The binder, a nanobody, covers a mostly helical surface of an anti-sigma factor antagonist from Betaproteobacteria. Hydrophobic side chains lie there among charged ones, with polar loops alongside. No experiment backs the structures or binding outcomes described here; all are computed predictions.

Target sequence: MVEFSSRKLDDVVLAVPVGQIDHPNAQQLQQALTPILDDPSAGKTALVLDFAGVTYVSSMGLRVLMVAAKQMRSRSARMAVAALQPVVAEIFDIARFRHVVEVFPSVRDALQALSAPALEAYDASR

Starting nanobody: QVQLVETGGGLVQPGGSLRLSCAASGFTFSDYEMGWARQVPGKGLEWVSYIYSPSITYYQDSVKGRFTISRDNAKSTVYLQMNSLKPEDTAVYYCATSYFDIERETAYDSWGQGTQVTVSS

The two are predicted to dock like this:
């Protein structure tokens, strides 16, 4: 089972999955993302996934991320993944997944690129 | 069209070994995780092992140390070496993958037809 939490930072939702996103639990990640992706009031609110606690991503997990990226693009909102561990970074390189989502070295770097208000909220909550 | 074809199943005594092969075609094999799942009688489908590269593999706990997954990207083939086989390893073994068409923004699941492994005295 993958653990999941999220919070809103002004115009960005920061989502934090933890564990292995493997074949048995990729559907759980999809279900956890659904309220964020299907929120009709979200407008252009961006999504940042903090992958610091993610140790593996199966191809089914990558599929969930690709579907999420497509949904975010359909509403003209940005989606980013941050803080990839070395194994997951290699998985993204093998699967050519950097063409699917924006990737940043840290959550702070992602917020700096996506939303100054979200970055200020993030720094204030530290 | 994506095809996955498993071979190498059979009847083996407890403690024996088998090597399963899965020949893949119709997609860029080296870009995607390949996996083995099994359908155990009286239980549901369970994932056994997956591989991206020789250094990025996964095994469920019940097969660690006994099974080895590998792939040969030049031959578009994934293997499962199964050693120290037990009666509880009896199952239909499926090769599987999820692959992407980034330009069409779609993902696909593909499964082989399966190969029977029977571990019995």

Residues are numbered sequentially along each chain, not by an antibody scheme. Each mutant is compared with the parent, the best design up to that point.

Tyr52→Asn + Ser98→Asn underperforms the parent in silico by a wide margin. In CDR2, Tyr52 rests against the target's Tyr56, Ile91 and Ile94 and hydrogen-bonds to the backbone of Val57 and Ser59, whereas Ser98 in CDR3 only grazes the target. The mutant cannot be placed reliably. Losing the large ring is the likelier cause, though the pair does not separate the two.

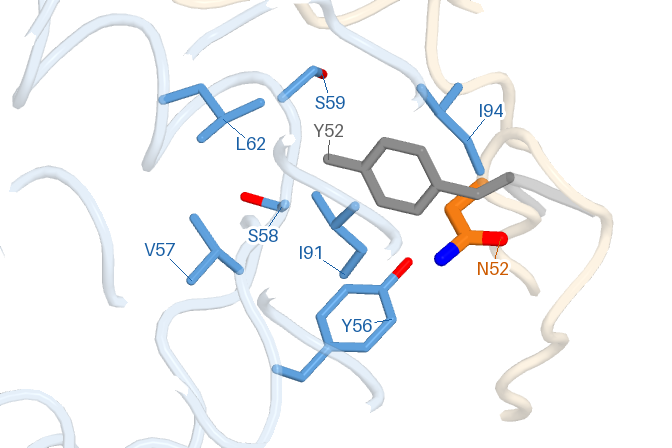
Tyr52→Asn laid onto the parent's pose near the target's Tyr56, Ile91 and Ile94, with the old side chain gray, the new one orange and target residues blue. Here and below, any dashes link polar atoms that lie close in one sampled model; the text counts only contacts that most of the models share.

Predicted affinity is lower for Ile56→Leu + Glu105→Ala. Leucine in CDR2 still meets the target's Val87 and Glu90 but loses Tyr56 and Ile91. Alanine in CDR3 stays against the target's Lys70 but cannot keep glutamate's salt bridge to Arg73. Either loss could matter.

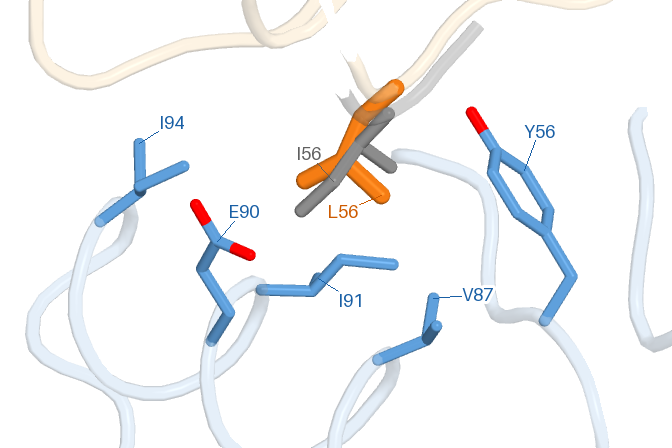
Ile56→Leu beside the target's Tyr56, Val87, Glu90 and Ile91.

Tyr58→Trp leaves predicted affinity about level. The CDR2 tyrosine only brushes the target's Gln20 and Asp22, while tryptophan hydrogen-bonds to Asp22 and lies against it, Pro24 and Tyr56. The added contact brings no evident gain, so the parent stays.

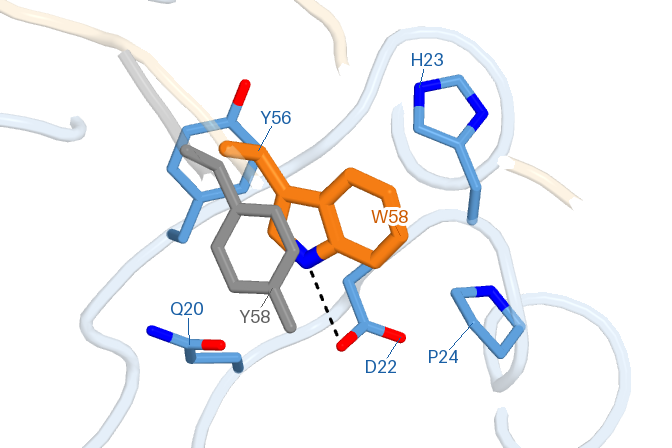
Tyr58→Trp with the target's Asp22, Pro24 and Tyr56.

Ser53→His + Tyr58→Phe is less likely to bind, by the model. At CDR2 position 53, faint contact with the target's Glu90 and Ile94 dwindles to Glu90 alone. Phe58 gives up the hydroxyl and settles against the target's Gln20 and Tyr56. These small shifts do not explain the decline.

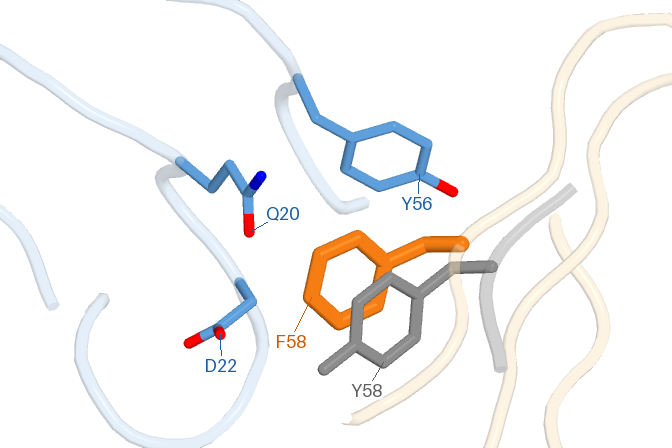
Tyr58→Phe near the target's Gln20, Asp22 and Tyr56.

With Asp31→His + Ser98→Asn, the mutant ties with the parent in silico. CDR1 trades its salt bridge to the target's Arg96 for simple packing, and Asn98 moves closer against the target's Ser59 and Met60. Asparagine appears tolerable here, which points further to the loss of Tyr52 as the trouble in the first mutant.

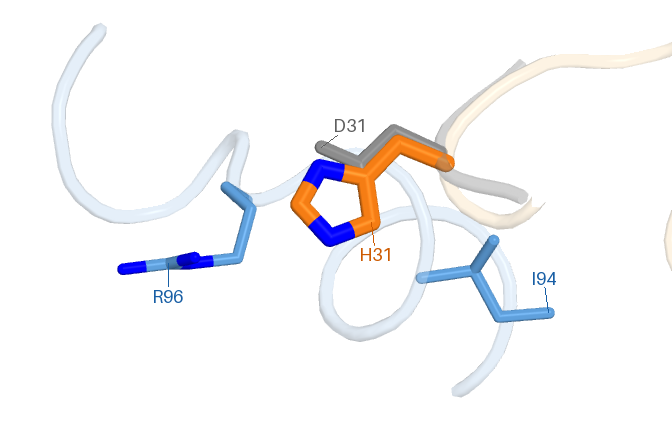
Asp31→His near the target's Ile94 and Arg96.

For Glu33→Phe + Ser98→His, predicted affinity is far lower. Glu33 in CDR1 hydrogen-bonds to the target's His23, Tyr56 and Ser59, including the Ser59 backbone. Phenylalanine can make none of these bonds, and the model finds no dependable arrangement for the complex. His98 may share the blame.

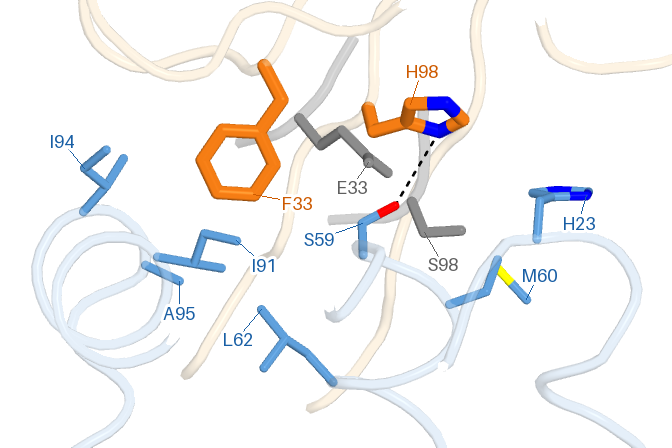
Glu33→Phe + Ser98→His amid the target's His23, Ser59, Met60, Ile91 and Ile94.

Tyr58→Arg outperforms the parent in silico. Arginine forms a salt bridge with the target's Asp22, hydrogen-bonds to Gln20 and lies against Tyr56. Since tryptophan also reaches Asp22 without benefit, the complementary charge is probably what helps. Arg58 is carried forward.

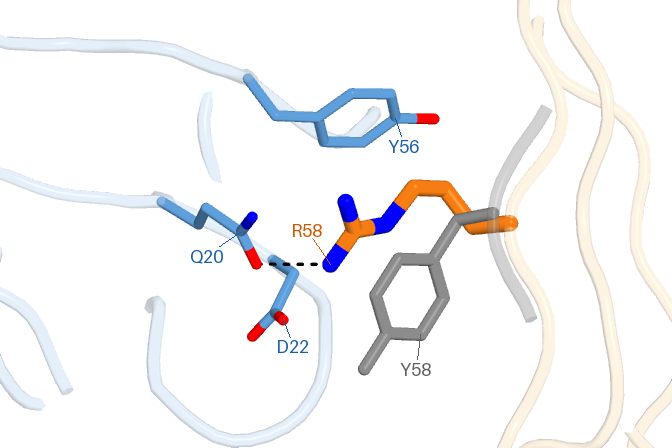
Tyr58→Arg with the target's Gln20, Asp22 and Tyr56.

Glu33→Tyr makes binding much less likely, by the model. The hydrogen bonds to the target's His23, Tyr56 and Ser59 vanish, the ring goes to Ile91 and Ile94 instead, and the nanobody shifts. Binder Asp31 loses the target's Arg96, and Tyr52 loses its bond to the Val57 backbone. New CDR3 contacts, Ile102 with the target's Arg96 and Glu105 salt-bridged to Lys70, do not compensate. Glu33 seems to hold the pose through polar bonds that neither aromatic replacement reproduces.

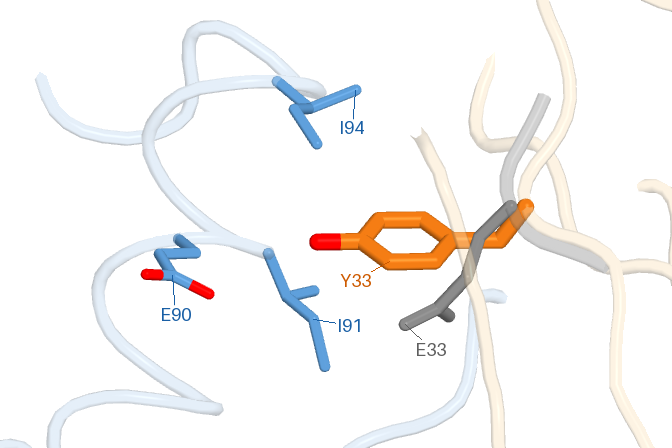
Glu33→Tyr, with the old binder laid onto the new pose, near the target's Glu90, Ile91 and Ile94.

Predicted affinity is higher with Asp31→Phe + Ser98→Leu. Phe31 keeps the packing against the target's Arg96 without the salt bridge. Leu98 fits against the target's Ser59, Met60 and Arg63, where serine made little contact, and binder Phe100 gains contact with Ser59. Better nonpolar filling plausibly helps, although neither substitution is tested alone. Both enter the parent.

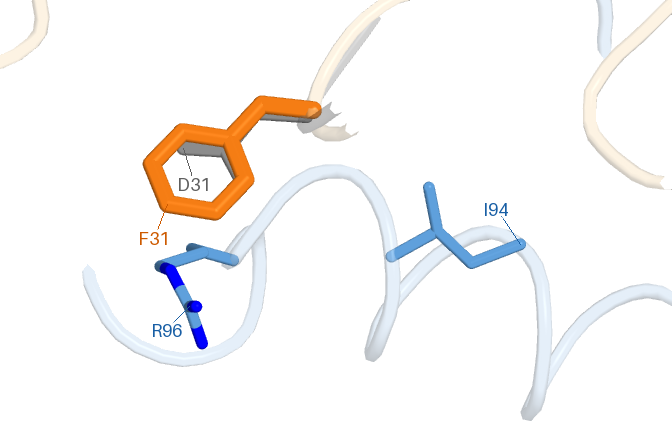
Asp31→Phe beside the target's Ile94 and Arg96.

Phe31→Arg makes little difference in silico. Arginine still leans on the target's Arg96 despite the like charge, and binder Tyr50 picks up the target's Tyr56. Position 31 looks permissive, hinting that Leu98 contributes more to the preceding gain. Phe31 remains.

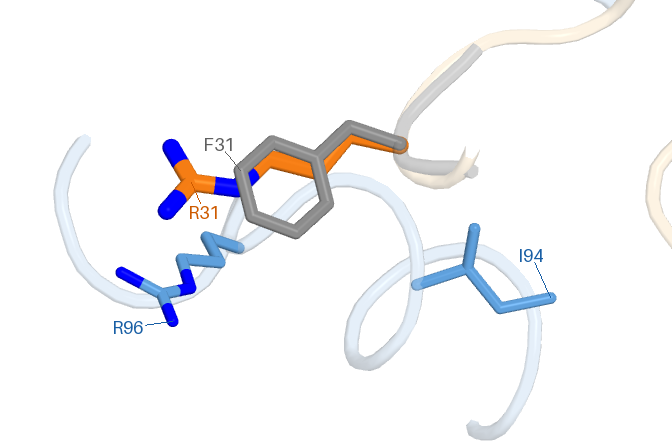
Phe31→Arg beside the target's Ile94 and Arg96.

Ser55→Ala + Phe100→Glu underperforms severely in silico. CDR2 loses only a glancing contact with the target's Glu90. In CDR3, Phe100 sits against the target's Ser59, Leu62, Arg63 and Met66, whereas glutamate hardly reaches this patch and loses Met66 altogether. Even with Arg63 nearby, a carboxylate probably suits this largely nonpolar site poorly, though Ala55 is not ruled out.

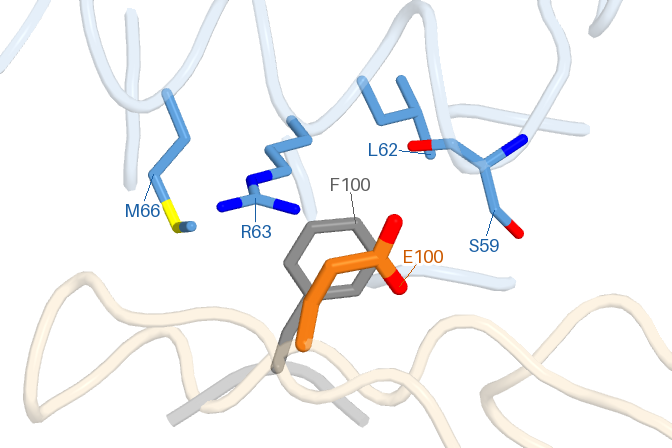
Phe100→Glu with the target's Ser59, Leu62, Arg63 and Met66.

Asp109→Gly sharply lowers predicted affinity. The CDR3 aspartate forms a salt bridge with the target's Arg63, and glycine makes no lasting contact. The charge pair appears important, though glycine may also loosen the loop.

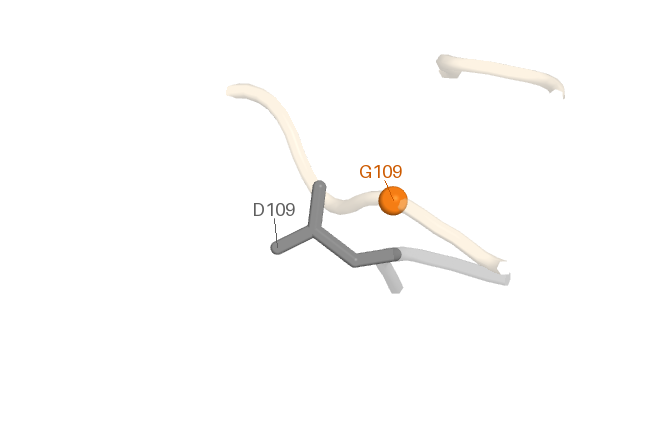
Asp109→Gly, with the old binder laid onto the new pose and no target residue near enough to draw.

By the model, Arg58→Tyr + Leu98→Phe is far less likely to bind. Reverting position 58 removes the salt bridge to the target's Asp22, leaving a faint touch on Gln20. Phe98 keeps the target's Met60 but exchanges Ser59 and Arg63 for His23. Binder Phe100 also loses Ser59 and Arg63, meeting the target's Phe97 instead. The reversion undoes an earlier gain, and the bulkier ring at 98 may additionally displace its neighbor.

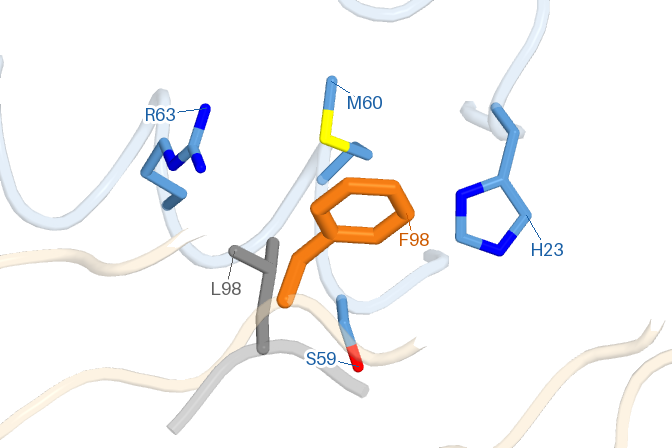
Leu98→Phe among the target's His23, Ser59, Met60 and Arg63.

Phe100→Thr underperforms the parent in silico. Threonine retains only the target's Met66, letting go of Ser59, Leu62 and Arg63. This lone substitution supports the reading that the site needs a large hydrophobic side chain.

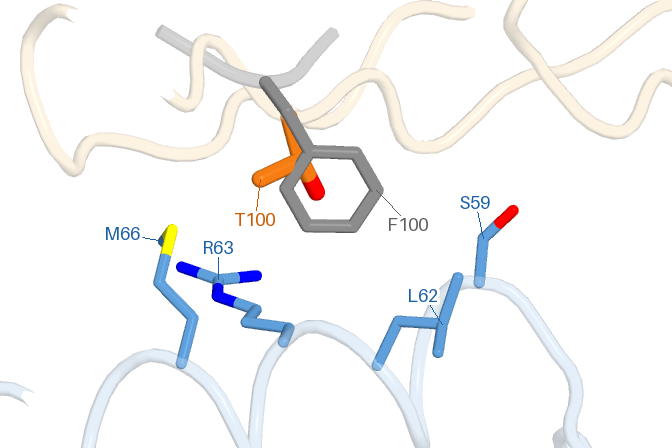
Phe100→Thr with the target's Ser59, Leu62, Arg63 and Met66.

Predicted affinity is essentially unchanged by Ser53→Lys. Lysine turns serine's marginal contacts into a salt bridge with the target's Glu90 and packing on Ile94, while binder Tyr50 adds the target's Asp22 and Tyr56. The contacts do not reveal why no gain follows. Ser53 stays.

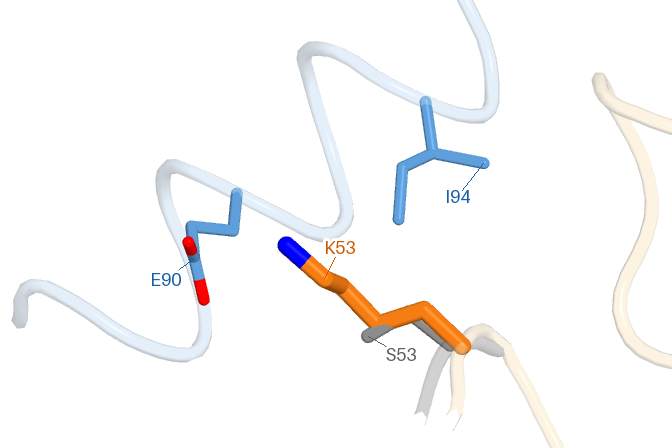
Ser53→Lys with the target's Glu90 and Ile94.

The best design carries Asp31→Phe + Tyr58→Arg + Ser98→Leu. It far outperforms the starting nanobody in silico, and its interface is modelled with confidence.

Final nanobody: QVQLVETGGGLVQPGGSLRLSCAASGFTFSFYEMGWARQVPGKGLEWVSYIYSPSITRYQDSVKGRFTISRDNAKSTVYLQMNSLKPEDTAVYYCATLYFDIERETAYDSWGQGTQVTVSS

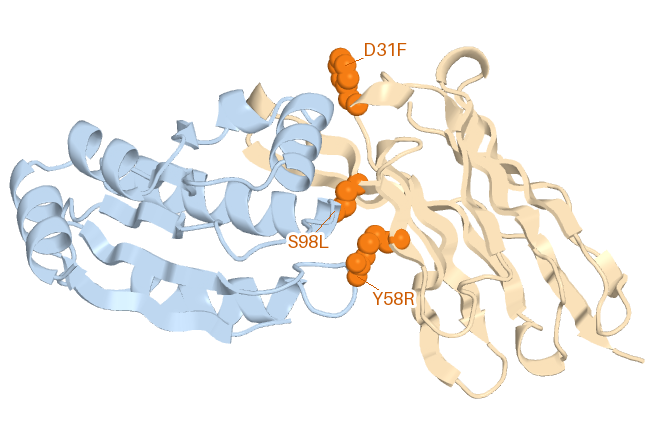
The final complex, with the target pale blue, the binder pale orange and the side chains changed from the start as orange spheres.

For this target, the predictions favor a polar anchor flanked by hydrophobic packing. Binder Glu33 supplies hydrogen bonds to the target's His23, Tyr56 and Ser59. On one side, the binder's Tyr52 and Ile56 cover the surface around the target's Tyr56 and Ile91, although both are changed only in pairs. On the other, a large ring at binder position 100 and apparently a leucine at 98 suit the helix from Ser59 to Met66.

The predictions also favor specific charge pairs: binder Arg58 with target Asp22, binder Asp109 with target Arg63, and possibly binder Glu105 with target Arg73. Position 31 accepts varied side chains, and a new salt bridge from position 53 brings no computed benefit. They argue against aromatics at 33, small or acidic residues at 100, glycine at 109 and, less certainly, a small side chain at 52 or a ring at 98.